# Redesigning a nanobody against a DUF3630 family protein

The target is a DUF3630 family protein from Bacteroidota: MEISFQQIILPNNCIVNKNVFSTYDPEIEYSEEKSLAYLQEDLLQLEFKNLNLVIDLGWYGESRGNLGAFKIYVIKDFDWENPIKIETSKSQKEITLKLEQILSEIPN

The starting nanobody, numbered sequentially along its chain: EVQLVESGGGLVQPGRSLTLSCAASGFTVGSWVMGWYRQAPGKQRELVAAIYRGLIYYADSVKGRFTISRDNAKNSIYLQMNSLRPEDTALYYCAALDRPVGAYYWGQGTQVTVSS

Structure prediction before any mutation:
């Protein structure tokens, strides 16, 4: 299956600090080579300066076997110790849907 | 062993500048959440400035006056404090966080006193 950048409709009020989030899903077609290329802790990072809000999506844990997962952290006021929301999934499709839901809830 | 060692504090007159340094060991500063907190007598510890990968944060009280920076080669972060005011008087702490929902590691603090 071809791997591309994951398309996501972004709100007008955000800054894209990084986006290398791909369609690669290790649960569907695992490859050590592809996991090393496409899974990392800093896949997508969005900043909403008017809200002091950061959305951070990455892959945490080892990409081999079942030890890792995608995580989304929603950070208010740079409080990385106490995120206001955490979403976790091993599924690229599921984490993309969770990201889209979070983005739909951001006030303008 | 994770260690954070602050330096650069002192007594300065209002309007002057200081640079605080935090030397880290036991981890790489470039991949952790790094920050400067301060605590004045009788007040809660507050976040002053922080850096995480491409993100930089400043408290409103210091925006435009303070600058945080990171030197990965020296495994250090810095706080450039310009236009110092008496209300900036506090014990300044370097802090580090491995990843979200972790626990902070703290330095011992370095005292900044701004008075005539």
């Amino acid at each position: 299956m071809e791997i591309s950048f994951q398309q996501i409709i972004l709100p007008n009020n955000c800054i894209v600090n990084k986006n290398v989030f791909s369609t690669y899903d290790p649960e569907i077609e695992y490859s050590e080579e592809k996991s090393l290329a496409y899974l990392q802790e800093d896949l997508l990072q969005l900043e909403f300066k008017n809200l002091n809000l950061v959305i951070d999506l990455g892959w945490y844990g080892e990409s081999r076997g079942n030890l890792g997962a995608f995580k989304i952290y929603v950070i208010k006021d740079f409080d990385w110790e106490n995120p206001i929301k955490i979403e976790t999934s091993k599924s690229q499709k599921e984490i993309t849907l969770k990201l889209e839901q979070i983005l739909s809830e951001i006030p303008n | 062993e994770v260690q954070l060692v602050e330096s650069g504090g002192g007594l300065v007159q209002p309007g002057r500048s200081l640079t605080l340094s935090c030397a880290a060991s036991g981890f790489t500063v470039g991949s952790w959440v790094m920050g400067w907190y301060r605590q004045a007598p009788g007040k809660q510890r507050e976040l002053v400035a922080a850096i995480y990968r491409g993100l930089i944060y400043y408290a409103d009280s210091v925006k435009g006056r303070f600058t945080i920076s990171r030197d990965n080669a020296k495994n250090s972060i810095y706080l450039q404090m310009n236009s110092l005011r008496p209300e900036d008087t506090a014990l300044y702490y370097c802090a580090a966080l491995d990843r979200p929902v972790g626990a902070y590691y703290w330095g011992q603090g370095t005292q900044v006193t701004v008075s005539s």

All structures and binding effects here are computed predictions, not measurements.

## Phenylalanine in place of Tyr104

Is phenylalanine in place of the binder's Tyr104 harmful or helpful? Very harmful, the prediction says. This CDR3 tyrosine rests against target Glu81, and without its hydroxyl the binder has no reliable modelled position, a larger effect than that contact explains. The starting design remains the template, the best design so far, on which each trial builds.

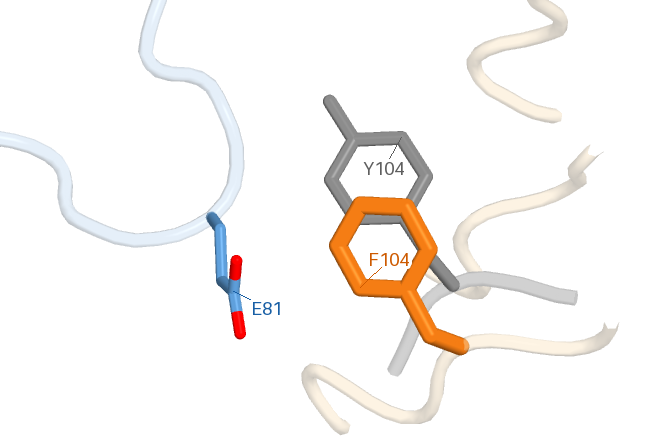
Phenylalanine (new, orange) in place of Tyr104 (old, gray), with target Glu81 (blue). The close-ups each come from a single predicted structure, whose polar contacts are dashed; only those that persist from model to model count as bonds in the text.

## Leucine in place of Tyr52

Does leucine in place of Tyr52 leave binding intact? No, it impairs predicted binding. In CDR2, Tyr52 lies against target Phe78 and Trp80, whereas the leucine variant finds no convincing placement. These aromatic neighbours may prefer a flat ring to a branched chain.

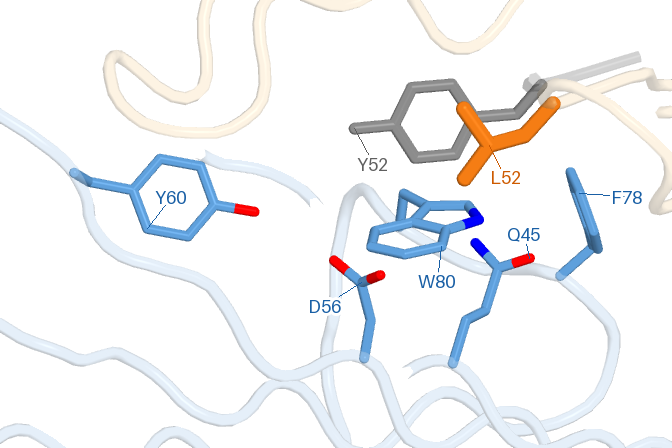
Leucine in place of Tyr52, with target Gln45, Asp56, Tyr60, Phe78 and Trp80.

## Isoleucine in place of Gly102, phenylalanine in place of Tyr104

Would isoleucine in place of Gly102, with phenylalanine in place of Tyr104, make the binder better? Probably not; it looks far worse. In the template's CDR3, Gly102 grazes target Glu81 and Tyr104 leans on it. The variant cannot be placed reliably, but phenylalanine alone does the same, so isoleucine's part is unknown.

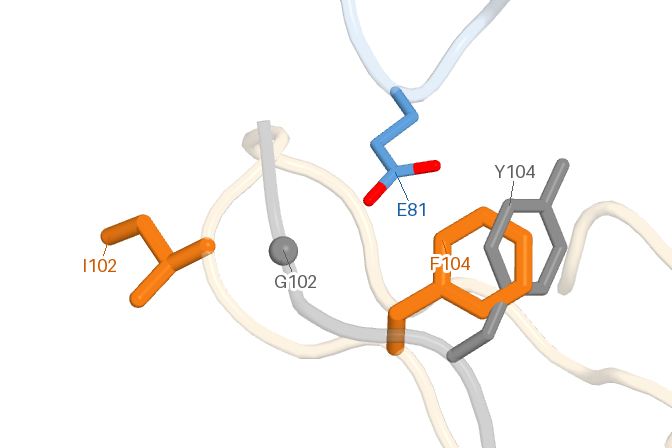
Isoleucine in place of Gly102 and phenylalanine in place of Tyr104, with target Glu81.

## Lysine in place of Tyr104

Does lysine in place of Tyr104 render the binder less effective? Yes, far less effective in the model. Lysine could in principle pair with target Glu81, where the tyrosine sits, yet no dependable complex emerges. A complementary charge seems a poor substitute for the ring.

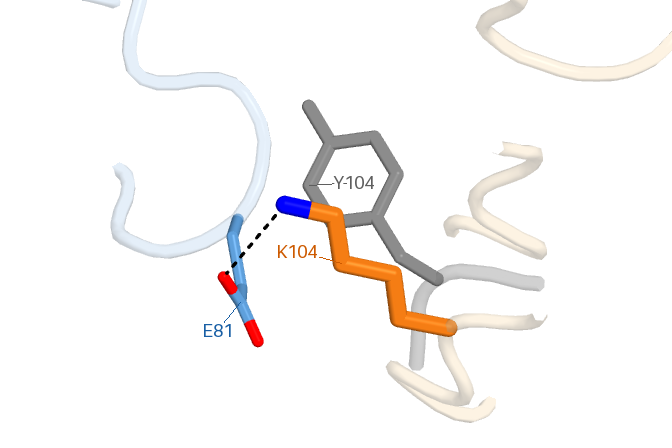
Lysine in place of Tyr104, with target Glu81.

## Methionine in place of Leu55

Is methionine in place of Leu55 harmful or helpful? Helpful, according to the prediction. At this CDR2 position, both side chains touch target Gln45, Glu47, Val54, Phe78 and Trp80, while nearby binder Arg53 gains a salt bridge to target Asp56. Flexible, unbranched methionine may let the loop settle more comfortably on the same patch. It joins the template.

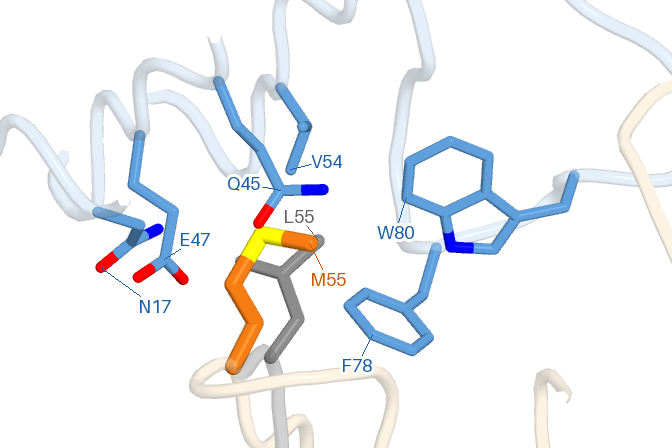
Methionine in place of Leu55, with target Asn17, Gln45, Glu47, Val54, Phe78 and Trp80.

## Tryptophan in place of Tyr52, valine in place of Pro100

Do tryptophan in place of Tyr52 and valine in place of Pro100 leave binding intact? No, they severely impair modelled binding. Tryptophan keeps target Phe78 and Trp80 and adds Gln45 and Asp56, but in CDR3 valine trades proline's contacts with target Tyr73 and Trp80 for Glu41.

The binder shifts, parting its Met55 from target Trp80 and its Val101 from target Tyr73. Its Arg53 switches from target Asp56 to Asp42 and nears the like charge of target Lys18. Lost packing on aromatic residues is a plausible cause, though neither replacement is isolated.

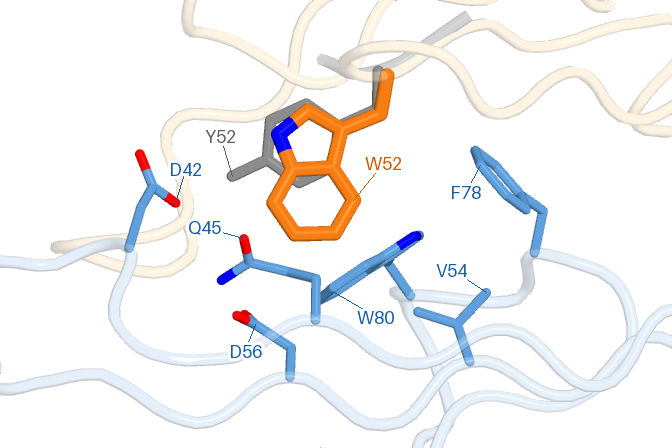
Tryptophan in place of Tyr52, with target Gln45, Asp56, Phe78 and Trp80.

## Leucine in place of Tyr52, alongside Met55

Would leucine in place of Tyr52 make the binder better now that it carries Met55? Probably not; it looks far worse. Removing the ring that meets target Phe78 and Trp80 again leaves no credible placement, strengthening the case for an aromatic residue here.

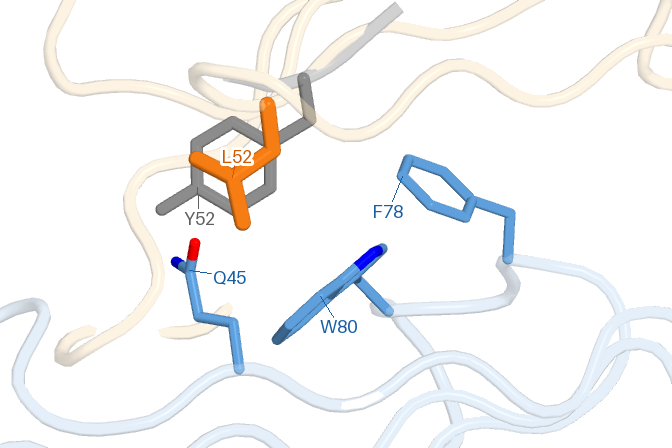
Leucine in place of Tyr52, with target Gln45, Phe78 and Trp80.

## Glutamate in place of Arg53

Does glutamate in place of Arg53 render the binder less effective? Yes, predicted binding is much poorer. This CDR2 arginine touches target Asp42 and forms a salt bridge with Asp56, while the variant's position is uncertain. A negative charge is probably repelled by these acidic residues.

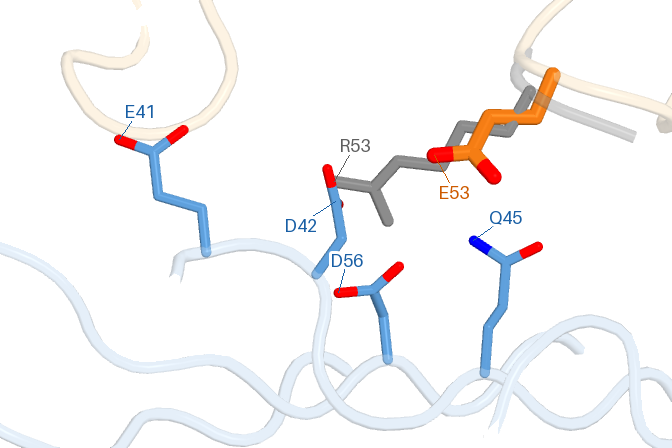
Glutamate in place of Arg53, with target Glu41, Asp42, Gln45 and Asp56.

## Glycine in place of Pro100, phenylalanine in place of Tyr104

Is glycine in place of Pro100, with phenylalanine in place of Tyr104, harmful or helpful? Helpful, as modelled. Proline's packing against target Tyr73 and Trp80 gives way to a backbone hydrogen bond from glycine to target Lys71, and Phe104 reaches target Trp80 as well as Glu81.

The binder shifts: its framework Arg45 forms a salt bridge with target Glu81, and its Tyr52 hydrogen-bonds to target Asp42 and Gln45. In exchange, its Arg53 leaves target Asp42 and Asp56, and its Met55 leaves target Gln45. Since phenylalanine alone is very harmful in the starting design, glycine's flexibility may permit an arrangement that suits it. Both replacements enter the template.

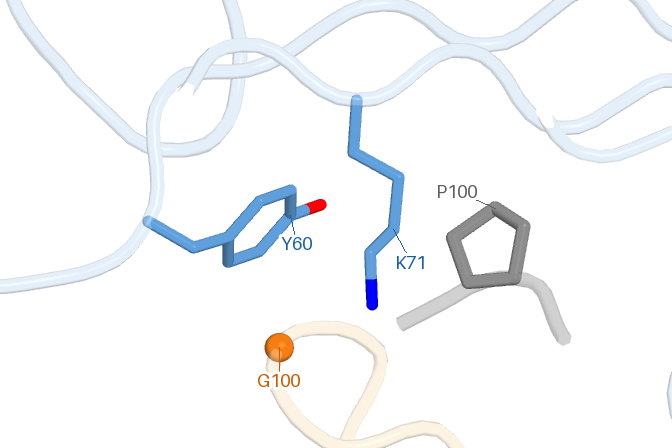
Glycine in place of Pro100, with the old binder overlaid on the new pose and target Tyr60 and Lys71 shown.

## Aspartate in place of Leu97, tyrosine in place of Arg99

Do aspartate in place of Leu97 and tyrosine in place of Arg99 leave binding intact? No, they greatly weaken predicted binding. In the template's CDR3, Leu97 rests on target Trp80. Arg99 forms salt bridges with target Glu41, Asp42 and Asp56, hydrogen-bonds to Tyr60, and lies against Tyr60, Tyr73 and Trp80, while its backbone hydrogen-bonds to target Lys71 and Tyr73.

The variant has no trustworthy placement. Losing arginine's charge, putting an acid against an aromatic surface, or both could be responsible.

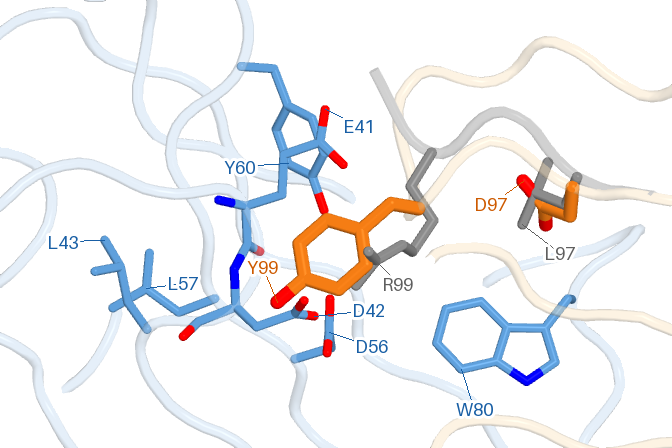
Aspartate in place of Leu97 and tyrosine in place of Arg99, overlaid on the earlier pose, with target Glu41, Asp42, Asp56, Tyr60 and Trp80.

## Phenylalanine in place of Leu97

Would phenylalanine in place of Leu97 make the binder better? Probably, yes, going by the prediction. Leucine reaches only target Trp80, whereas phenylalanine also meets Tyr73. The broader ring seems to cover this aromatic patch more fully, and it is carried forward.

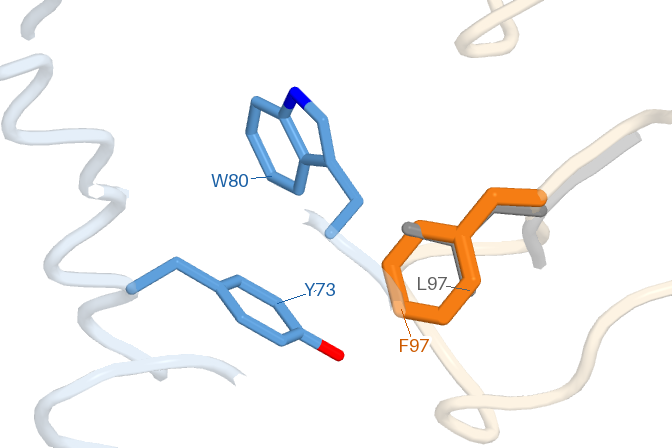
Phenylalanine in place of Leu97, with target Tyr73 and Trp80.

## Glutamate in place of Gly102

Does glutamate in place of Gly102 render the binder less effective? No; it is predicted to be about equally effective. Glycine only brushes target Lys71 and Tyr73. Glutamate forms a salt bridge with that lysine and touches target Tyr73 and Ile86, but binder Arg99 loses its backbone hydrogen bond to the same lysine. Gain and loss may cancel, and the template keeps glycine.

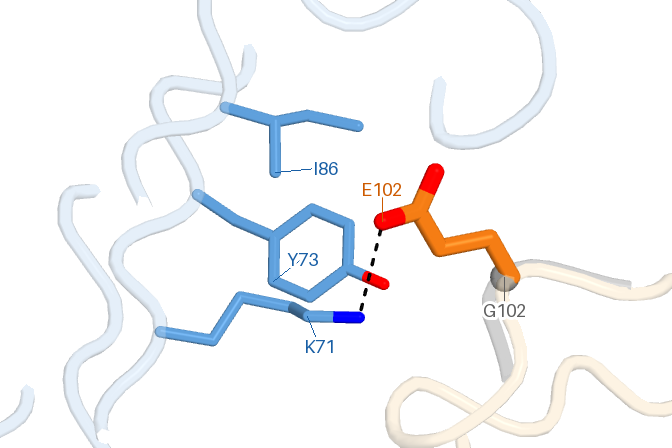
Glutamate in place of Gly102, with target Lys71, Tyr73 and Ile86.

## Tryptophan in place of Gly100, phenylalanine in place of Gly102

Are tryptophan in place of Gly100 and phenylalanine in place of Gly102 harmful or helpful? Very harmful, by the computation. Tryptophan meets target Trp59, Tyr60 and Gly61, and phenylalanine meets target Tyr73 and Pro83. However, binder positions 99 and 100 lose their backbone hydrogen bonds to target Lys71. The added bulk may disturb the loop's fit, though neither replacement can be singled out.

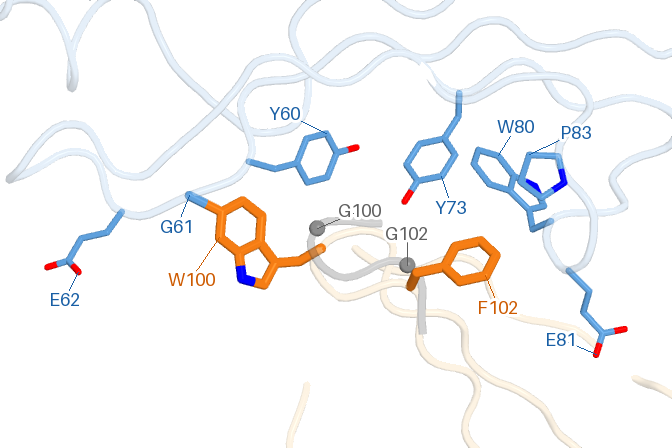
Tryptophan in place of Gly100 and phenylalanine in place of Gly102, with target Tyr60, Gly61, Tyr73 and Pro83.

## Isoleucine in place of Val33

Does isoleucine in place of Val33 leave binding intact? Yes, essentially untouched in the model. Either side chain gives CDR1 a nonpolar contact with target Trp80, and the extra carbon finds no new partner. Valine stays.

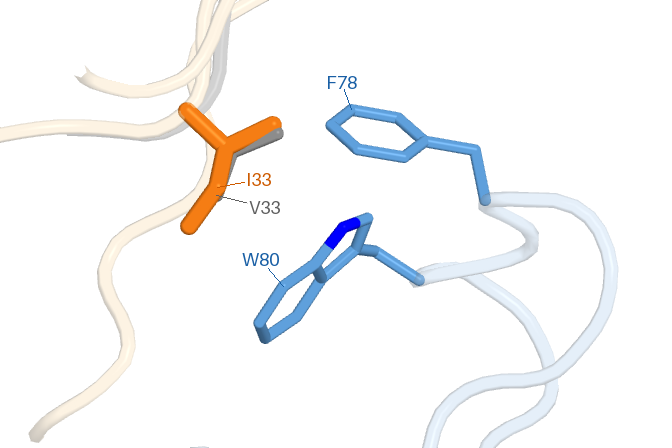
Isoleucine in place of Val33, with target Phe78 and Trp80.

## Phenylalanine in place of Tyr52, leucine in place of Phe97

Would phenylalanine in place of Tyr52, with leucine in place of Phe97, make the binder better? Probably not; it looks about unchanged. Phe52 lacks the hydrogen bonds that tyrosine now makes to target Gln45 and Asp56, but still lies against them and against Phe78 and Trp80. Leu97 keeps target Trp80 and loses Tyr73. The contacts do not explain why these losses cost so little, although the ring at 52 may matter more than its hydroxyl. Neither replacement is kept.

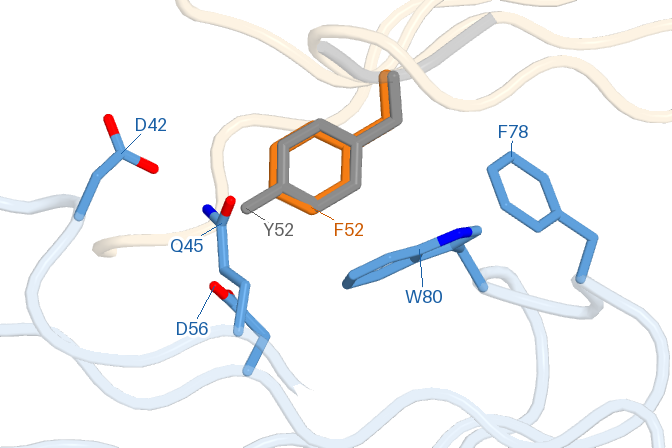
Phenylalanine in place of Tyr52, with target Asp42, Gln45, Asp56, Phe78 and Trp80.

## Threonine in place of Val33

Does threonine in place of Val33 render the binder less effective? Yes, it is expected to bind less well. Threonine still touches target Trp80, while the binder's framework Trp106 loses contact with target Glu81. Threonine resembles valine in shape, and isoleucine is tolerated, so the likely drawback is a polar hydroxyl beside the target's ring.

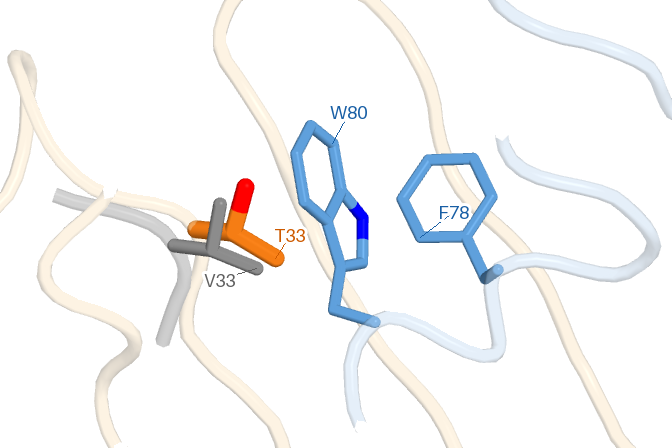
Threonine in place of Val33, with target Phe78 and Trp80.

## Serine in place of Arg53, valine in place of Gly54

Are serine in place of Arg53 and valine in place of Gly54 harmful or helpful? Helpful, the model suggests. Arginine's current salt bridge to target Asp42 gives way to a hydrogen bond from serine to target Gln45. Valine reaches target Asn17, where glycine has no stable contact. This new CDR2 fit apparently outweighs the losses, which include binder Arg99's salt bridge to target Glu41. The credit cannot be divided, and both replacements join the template.

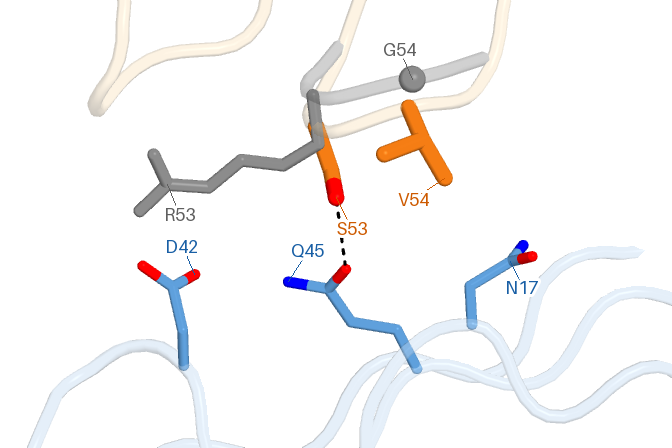
Serine in place of Arg53 and valine in place of Gly54, with target Asn17, Asp42 and Gln45.

## Tyrosine in place of Arg99

Does tyrosine in place of Arg99, on its own, leave binding intact? No, predicted binding suffers badly. Tyrosine still lies against target Tyr60 and Tyr73, but loses the salt bridges to Asp42 and Asp56, the hydrogen bonds to Tyr60 and Lys71, and the contact with Trp80. Binder Leu47 and Tyr57 also leave target Phe78 and Asp77, respectively. A neutral ring seems unable to serve a site that is both acidic and aromatic.

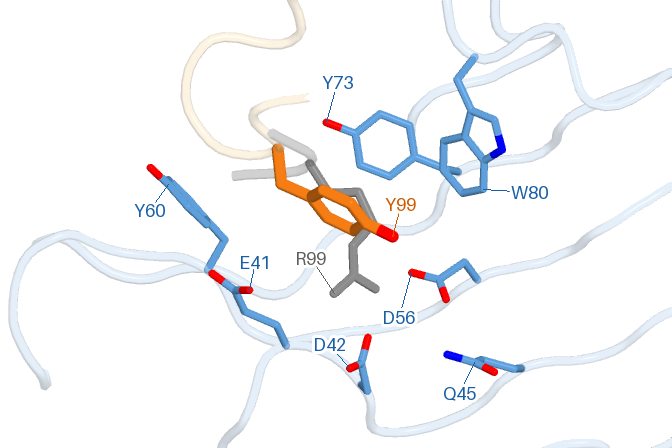
Tyrosine in place of Arg99, with target Asp42, Asp56, Tyr60, Tyr73 and Trp80.

## Leucine in place of Phe97

Would leucine in place of Phe97, on its own, make the binder better? Probably not; it looks worse. Leucine retains target Trp80 but falls short of Tyr73, reversing the earlier gain. Its near-neutral showing alongside binder Phe52, in an earlier template, suggests that the cost depends on the surrounding design.

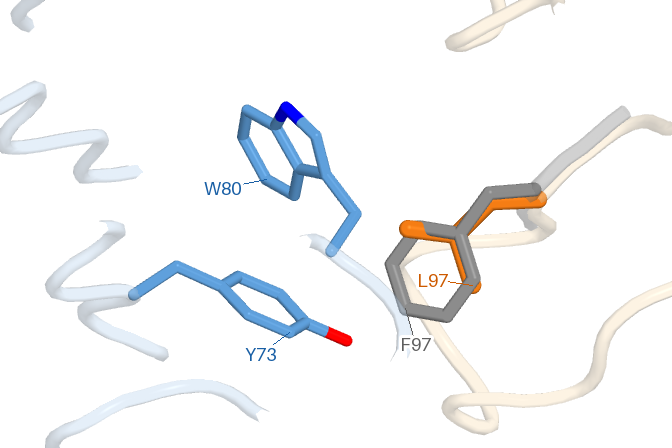
Leucine in place of Phe97, with target Tyr73 and Trp80.

## The resulting design

The best design carries Ser53, Val54, Met55, Phe97, Gly100 and Phe104. It is predicted to be far better than the start, with a confidently modelled interface.

Its sequence: EVQLVESGGGLVQPGRSLTLSCAASGFTVGSWVMGWYRQAPGKQRELVAAIYSVMIYYADSVKGRFTISRDNAKNSIYLQMNSLRPEDTALYYCAAFDRGVGAFYWGQGTQVTVSS

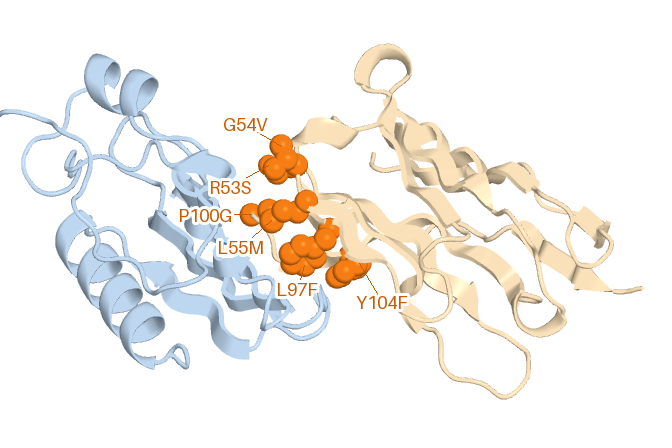
The final complex, with the target pale blue, the binder pale orange and side chains that differ from the start as orange spheres.

## What this target wants

The predictions favor nonpolar cover for target Tyr73, Phe78 and Trp80. On the binder, that means valine or isoleucine at 33, a tyrosine-sized ring at 52, methionine at 55 and phenylalanine at 97. They also favor arginine at 99, facing target Asp42 and Asp56. Some choices are supported only as pairs: serine at 53 with valine at 54, toward target Gln45 and Asn17, and glycine at 100 with phenylalanine at 104, toward target Lys71, Trp80 and Glu81.

They disfavor threonine at binder position 33, leucine at 52, glutamate at 53, tyrosine at 99 and bulky rings at 100 and 102 together, as well as lysine or phenylalanine at 104 in the starting loop. Added contacts appear to bring no net gain when they cost the binder's backbone hydrogen bonds to target Lys71.